Scientist: The site on our target, a DUF3109 domain-containing protein from Flavobacteriales, features an exposed phenylalanine on a helix near the C-terminus.

The target sequence is: MVEIEDKIISDELFEKKFVCDLQKCKGGCCVEGDSGAPLKSKEIREIAKNLSIIKSEMSTKGLSAIKNNDFHYVDSDGEKVTKLVDGKECVFVVFDENNIAKCSIESAYRKNKINFNKPISCHLYPVRVKKYDSFTSINVDSWHICKPACECGTELNVPVFKFLKDAIIRSWGLDFFNHLDFIYNDFFNKKN

The starting minibinder, 63 residues long, is: NPDLPSIRIRLSEWPKHRAVIRRVLRENPRRKSITPVIKGGEIADIFSNRDLYRKVRDILERQ

In silico complex, binder last:
């Protein structure tokens, strides 16, 4: 493990290779979760503020699931999460003509319709974050549906923290990412 | 664990010691015996292997 300030970080952040390849995985990491995407209170406000615009990107099933603008709930663990369609995919998931799962919030963001991207928990995946009273744990989820991404990451020799550079900077800033890169180069990078 | 030996270096001074640390790690592939801790502008390398600690310490003291 590695420690940076109040963060305790799994070695897998540096050792596991991962590049998302939507052509192979079809966005399965976004579909086959065990509950909705975790949401911070600020993110709930941003989604609510932009919901009418986000709806223009949503599927008919997603729209029906949030008929009262009720896009989130509290799960059994007390986490605020996005609602699911029939207990399966997130209400914001849309499938394109190639059956690739995409996020309606990210679609609106990439079209410059809103200034809020998909939830940070989705942006950080497969990195999982848990906040405790005195520290934050940063781990890598091991899930069979992401096997093509692990294979692509291995072929390109890309550790998961490098693939997730933008999400990590969004979460904890550039200085934190630079500390990860420093540790990687001196303790994990076998080429040196 | 407060009983484990550590080497503390300011992050601004780390480049002076990088080559020594990397050479030791290449010669001793037990990197898991070292826990890097970055806090308050310092890096602390906490060693669970005392022989590796002594080797690094002795090299750094000769500089």
């Amino acid at each position: 493990m590695v420690e940076i300030e109040d963060k305790i970080i799994s070695d897998e952040l540096f050792e596991k290779k991962f590049v998302c390849d939507l052509q192979k995985c079809k966005g399965g990491c976004c579909v086959e979760g065990d509950s909705g995407a975790p949401l911070k209170s600020k993110e709930i406000r941003e989604i609510a503020k932009n919901l009418s615009i986000i709806k223009s990107e949503m599927s008919t099933k997603g729209l029906s699931a949030i008929k009262n603008n009720d896009f989130h709930y509290v799960d059994s663990d007390g986490e605020k999460v996005t609602k699911l369609v029939d207990g399966k995919e997130c209400v914001f998931v849309v499938f394109d003509e190639n059956n690739i799962a995409k996020c309606s919030i990210e679609s609106a963001y990439r079209k410059n319709k809103i200034n809020f991207n998909k939830p940070i928990s989705c942006h950080l995946y497969p990195v999982r974050v848990k906040k405790y009273d005195s520290f934050t744990s940063i781990n890598v989820d091991s899930w069979h549906i992401c096997k093509p991404a692990c294979e692509c990451g291995t072929e390109l020799n890309v550790p998961v923290f490098k693939f997730l550079k933008d999400a990590i900077i969004r979460s904890w800033g550039l200085d934190f990412f630079n500390h990860l890169d420093f540790i990687y180069n001196d303790f994990f990078n076998k080429k040196n | 664990n407060p009983d484990l030996p550590s080497i503390r270096i300011r992050l601004s001074e780390w480049p002076k010691h990088r080559a020594v640390i990397r050479r030791v790690l290449r010669e001793n592939p037990r990197r898991k015996s070292i826990t890097p801790v970055i806090k308050g502008g310092e890096i602390a390398d906490i060693f669970s292997n005392r022989d590796l600690y002594r080797k690094v310490r002795d090299i750094l003291e000769r500089q």

What surrounds that ring?

Colleague: It is the target's Phe187, with Phe182 and Asp186 nearby and a strand running from Val2 to Ile4 alongside. The structures and binding effects I describe all come from a predictive model, with no laboratory measurement behind them. Each trial is compared with the parent, the best design so far.

Scientist: Does R22G, in the binder's first helix, strengthen binding?

Colleague: No, predicted binding stays about the same. Arg22 forms a salt bridge with the target's Asp186, hydrogen-bonds to the Asn185 backbone and lies against Asp186 and Asn192. Glycine only grazes Asp186, and the binder's Arg26 also lets go of Asn192. A new salt bridge from binder Lys39 to target Glu3 may compensate. The starting design remains the parent.

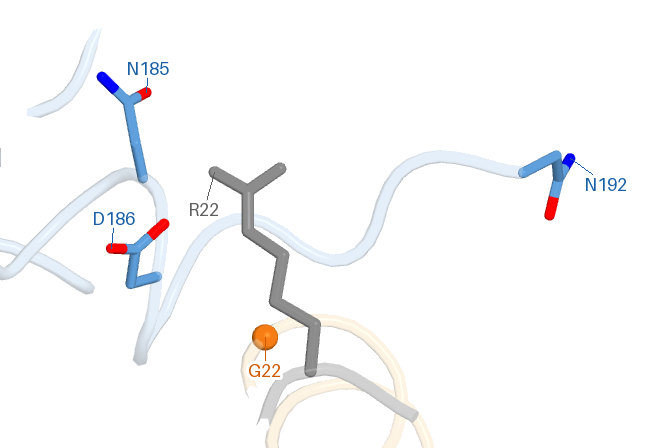
R22G is shown near Asn185, Asp186 and Asn192, with the old side chain gray, the new residue orange and target residues blue. These views use one predicted model apiece and draw its polar contacts as dashes; the text goes by what most predictions agree on, which may be fewer bonds.

Scientist: Is V37L, in the binder's second strand, an upgrade?

Colleague: No, a predicted downgrade. Val37 rests against the target's Glu3, while the leucine variant has no reliable bound position. Valine branches close to the backbone and favors strands, so it may hold this segment in shape better.

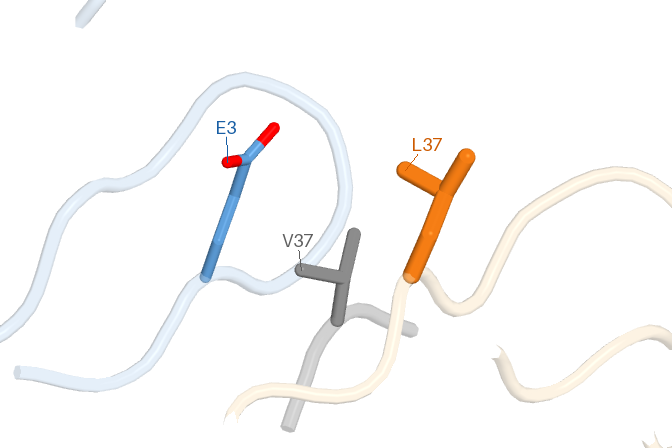
V37L is overlaid on the parent's pose beside target Glu3.

Scientist: If I43Y went into the binder's third strand, would the complex be more or less stable?

Colleague: Less stable, the model says. Ile43 fits against the target's Phe182 and Phe187, and with tyrosine the docking becomes uncertain. A larger ring with a polar tip probably fits poorly against those hydrophobic side chains.

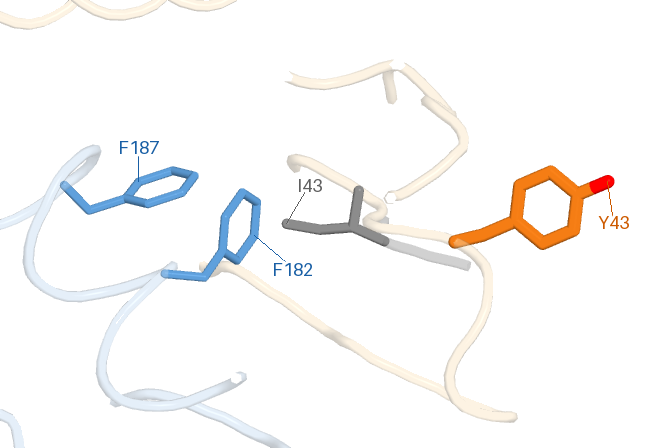
I43Y is shown with target Phe182 and Phe187.

Scientist: Does I38N, in the second strand, tighten the binder's hold?

Colleague: No, predicted binding gets weaker. Ile38 makes backbone hydrogen bonds with the target's Glu3 and Glu5, while its side chain nestles among Ile4, His179 and Ile183. Asparagine yields no dependable complex, probably because burying a polar amide there is costly.

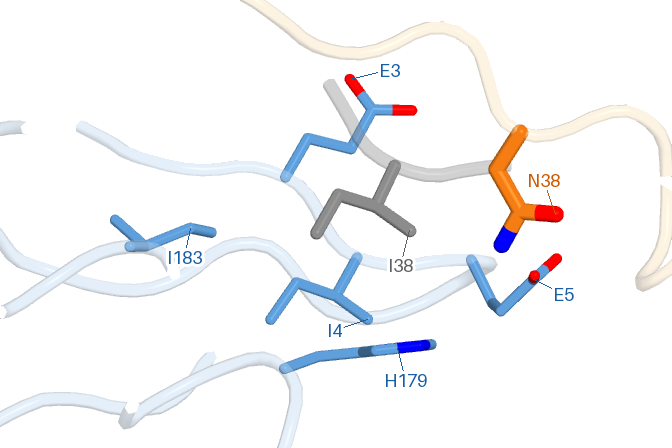
I38N is overlaid on the parent's pose among target Glu3, Ile4, Glu5, His179 and Ile183.

Scientist: Is R22P an upgrade for the binder?

Colleague: No, it is modelled as a downgrade. Arginine's contacts with the target's Asn185, Asp186 and Asn192 give way to an uncertain placement. Since glycine is tolerated, losing the side chain seems an insufficient explanation. Proline lacks a backbone amide hydrogen and likely distorts the helix.

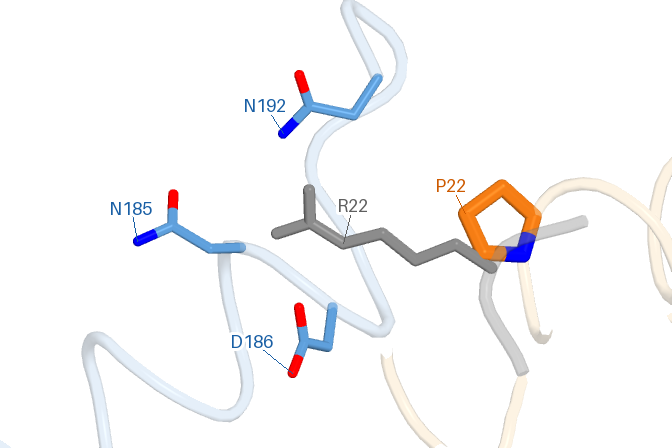
R22P is overlaid on the parent's pose near target Asn185, Asp186 and Asn192.

Scientist: With R26P, further along that binder helix, would the complex be more or less stable?

Colleague: Less stable, by prediction. Arg26 leans on the target's Asn192, and the proline variant cannot be placed with confidence. Again, a disturbed helix may matter more than the lost contact.

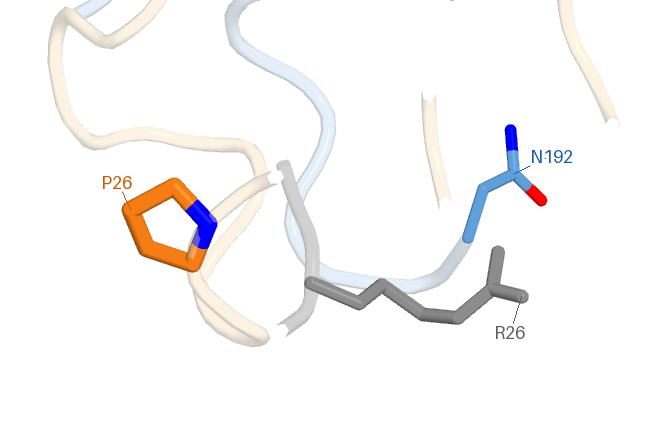
R26P is overlaid on the parent's pose beside target Asn192.

Scientist: Does I38H in the binder strengthen binding?

Colleague: No, computed binding gets weaker. No convincing arrangement replaces isoleucine's fit against the target's Ile4, His179 and Ile183. Histidine is bulkier than asparagine but also polar, which suggests that this pocket prefers a hydrocarbon side chain.

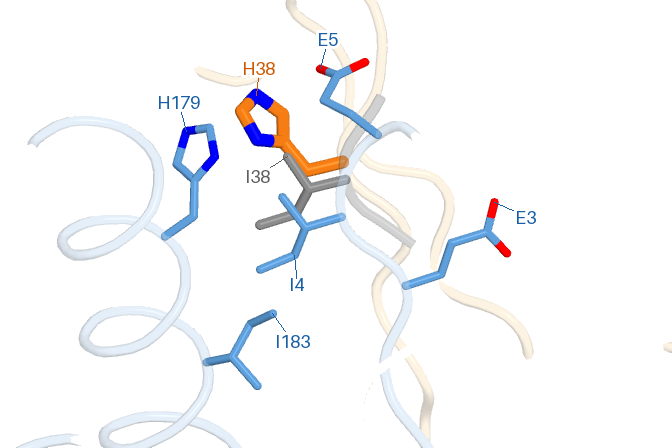
I38H is overlaid on the parent's pose among target Glu3, Ile4, Glu5, His179 and Ile183.

Scientist: Is R18W, in the binder's first helix, an upgrade?

Colleague: No, more of a sidegrade in the predictions. Arg18 touches the target's Asp186 and pairs with its charge. Tryptophan keeps the touch without the salt bridge, and the binder's Arg22 loses its own bridge to Asp186. Those charge pairs seem dispensable here, or the broad ring makes up for them. The parent stays.

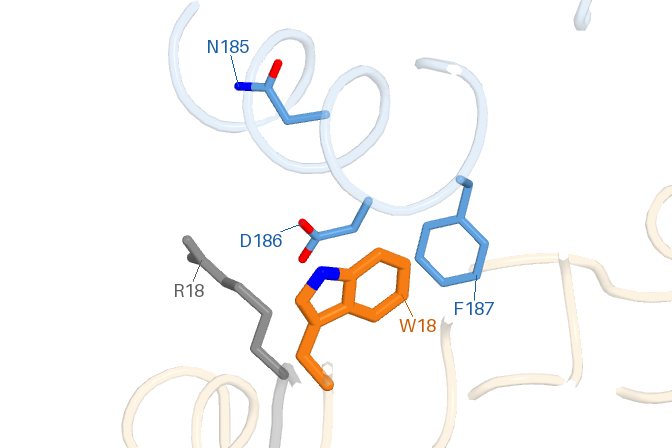
R18W is shown with target Asn185, Asp186 and Phe187.

Scientist: If L25R went into the same helix, would the complex be more or less stable?

Colleague: It is expected to be less stable. The binder's Leu25 lies against the target's Phe187, whereas arginine leaves the binding mode unresolved. A long, charged side chain is probably a poor substitute in that hydrophobic contact.

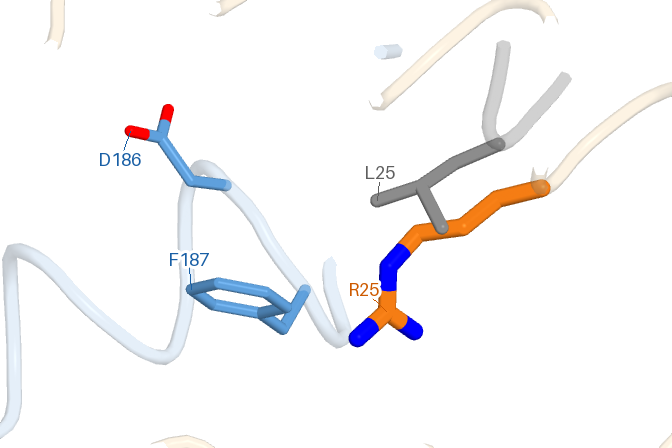
L25R is shown with target Asp186 and Phe187.

Scientist: Does R22Y strengthen the binder's grip?

Colleague: No, the predicted grip gets weaker. Arginine reaches the target's Asn185, Asp186 and Asn192, but tyrosine gives no trustworthy pose. Its rigid ring may crowd a space that accepts either flexible arginine or tiny glycine.

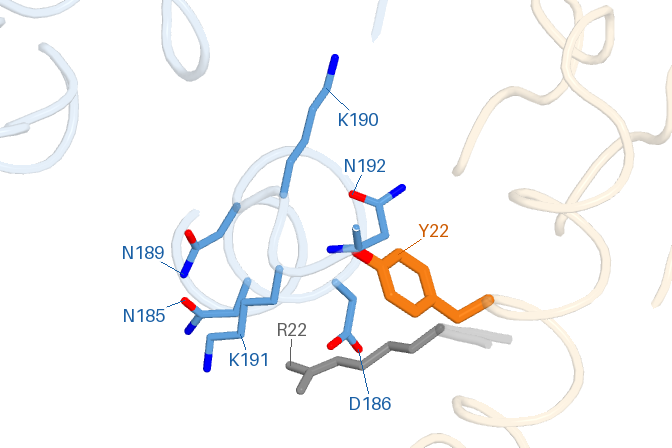
R22Y is shown with target Asn185, Asp186 and Asn189 through Asn192.

Scientist: Is P36T, in the binder's second strand, an upgrade?

Colleague: No, a computed downgrade. Pro36 touches the target's Val2 and Phe187 and makes a backbone hydrogen bond with Glu3. With threonine, the model cannot settle on a complex. Proline's nonpolar ring probably supplies both packing and a backbone shape suited to strand pairing.

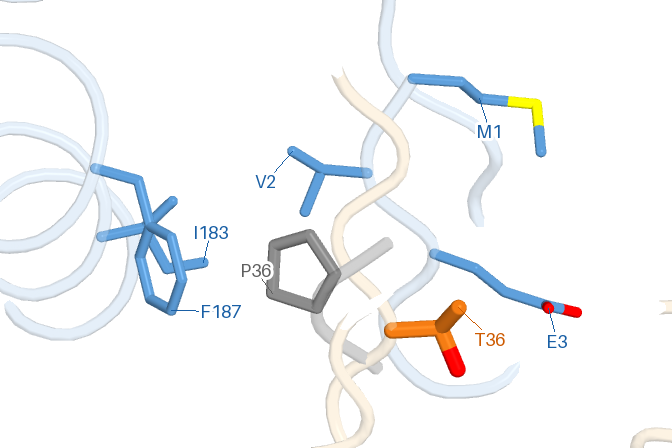
P36T is shown with target Met1, Val2, Glu3, Ile183 and Phe187.

Scientist: If R30D went into a binder loop, would the complex be more or less stable?

Colleague: Far more stable in the prediction, and this variant becomes the parent. Neither arginine nor aspartate makes lasting contact with the target, so direct contacts don't explain the gain. The loop is rich in positive residues, and a negative charge might ease their repulsion and steady it, but that is conjecture.

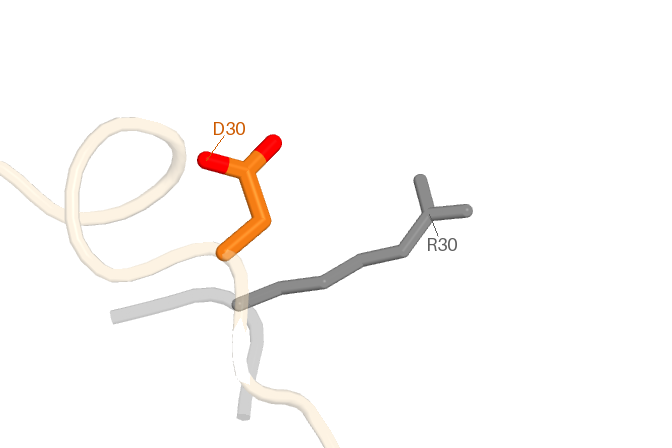
R30D is shown with no target residue close enough to draw.

Scientist: With Asp30 in the binder, does R22N strengthen binding?

Colleague: No, predicted binding gets much weaker. In this parent, Arg22 hydrogen-bonds along the target's backbone at Asn185, Asp186, Asn189 and Asn192. Asparagine merely rests on Asp186 and is probably too short to span that stretch. Glycine's tolerance applies to the earlier parent, where this network is less extensive.

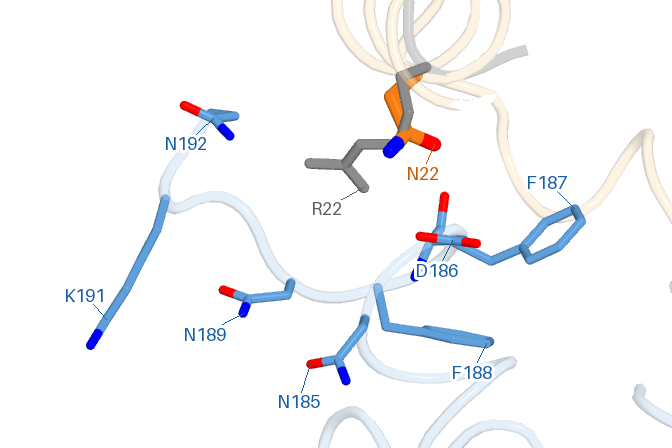
R22N is shown with target Asn185 through Asn189, Lys191 and Asn192.

Scientist: Is I38K an upgrade for the binder?

Colleague: No, a large predicted downgrade. Ile38 now meets the target's Phe182 as well as Ile4, His179 and Ile183, while the lysine variant finds no credible fit. Burying a charge is likely expensive, consistent with how the other polar replacements fare.

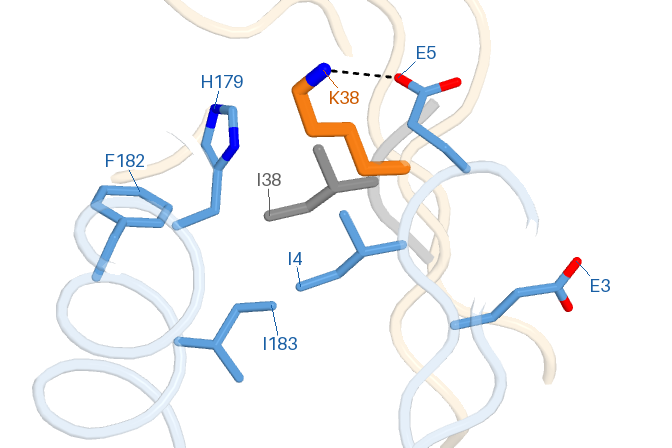
I38K is shown with target Glu3, Ile4, Glu5, His179, Phe182 and Ile183.

Scientist: Would R22H in the binder make the complex more or less stable?

Colleague: Much less stable, as modelled. Histidine still touches the target's Asp186 and hydrogen-bonds to its backbone, but drops arginine's links to Asn185, Asn189 and Asn192. The binder's Arg31 gains contact with target Phe187, which doesn't rescue the variant. Reach again seems to be the limitation.

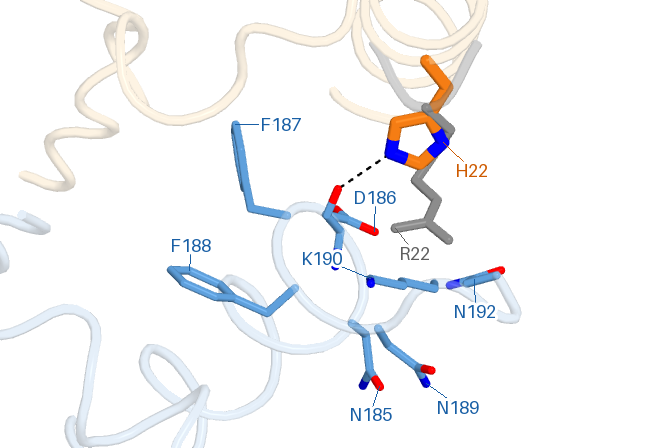
R22H is shown with target Asn185 through Lys190 and Asn192.

Scientist: Does L25A in the binder strengthen binding?

Colleague: No, binding is expected to get far weaker. Alanine loses leucine's contact with the target's Phe187 and finds no steady replacement. Binder Arg22 also loses its hydrogen bond to target Asn185, while binder Arg31 leaves target Phe188 and switches its salt bridge from Asp11 to Glu15. Together with L25R, this suggests that the position needs hydrophobic bulk, perhaps partly to keep its neighbors aligned.

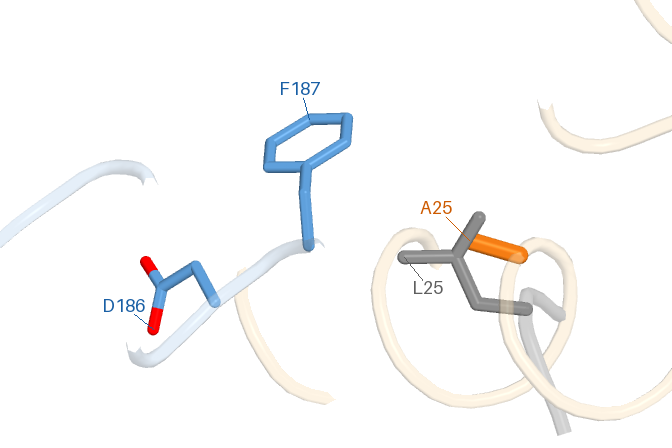
L25A is shown with target Asp186 and Phe187.

Scientist: Is D45M, in the binder's third strand, an upgrade?

Colleague: Yes, a predicted upgrade, and it joins R30D in the parent. Both side chains lie against the target's Phe187, but flexible, nonpolar methionine probably suits the ring better than a carboxylate that prefers water. The gain comes even though binder Trp14 loses its packing against target Asp186.

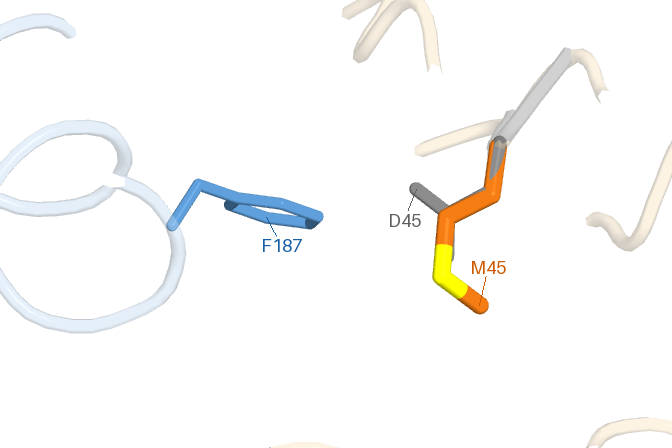
D45M is shown with target Phe187.

Scientist: If W14Y went into the binder's first helix, would the complex be more or less stable?

Colleague: About equally stable, by prediction, so the mutation is not kept. Trp14 contacts the target's Phe182 and Phe187 and hydrogen-bonds to Asp186. Tyrosine retains Phe182 and the hydrogen bond, but leans on Asp186 instead of Phe187, which the binder's Ile34 now touches. Either aromatic hydrogen-bond donor appears to serve.

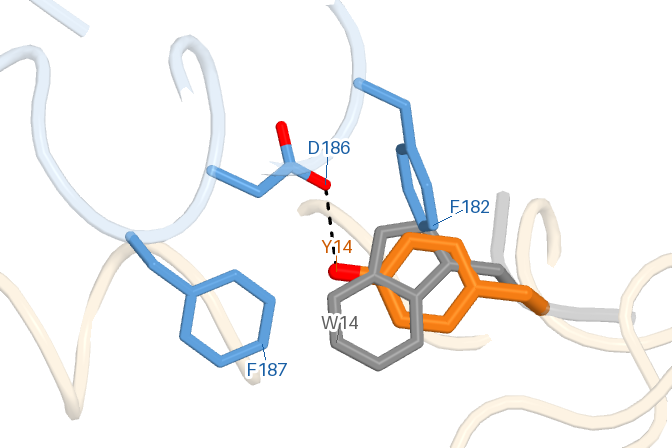
W14Y is shown with target Phe182, Asp186 and Phe187.

Scientist: Which design comes out best overall?

Colleague: The one carrying R30D and D45M. It ranks far above the start, and its interface is predicted with confidence.

Its sequence is: NPDLPSIRIRLSEWPKHRAVIRRVLRENPDRKSITPVIKGGEIAMIFSNRDLYRKVRDILERQ

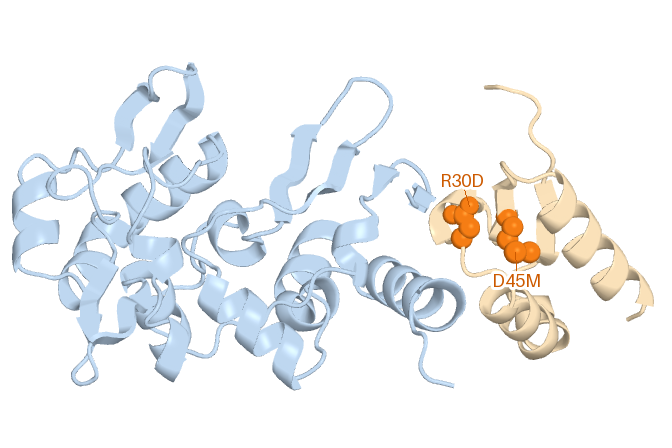
The whole final complex is shown with the target pale blue, the binder pale orange and the R30D and D45M side chains as orange spheres.

Scientist: What does this target want from a binder?

Colleague: The predictions favor hydrophobic cover for the target's Phe182 and Phe187, supplied by the binder's Leu11, Leu25, Pro36, Ile43 and Met45, with an aromatic hydrogen-bond donor at position 14. They also favor a binder strand paired with the target's backbone at Glu3 and Glu5, keeping valine at 37 and isoleucine at 38. In the binder's loop, aspartate is strongly preferred to arginine at 30, and with it in place, the long reach of Arg22 to the target's C-terminal backbone appears important. Binder position 18 accepts arginine or tryptophan, at least in the starting design.

They disfavor polar or charged side chains at binder position 38, alanine or arginine at 25, and proline at helix positions 22 and 26. Tyrosine at 22 or 43, asparagine or histidine at 22, threonine at 36 and leucine at 37 are also predicted to weaken binding.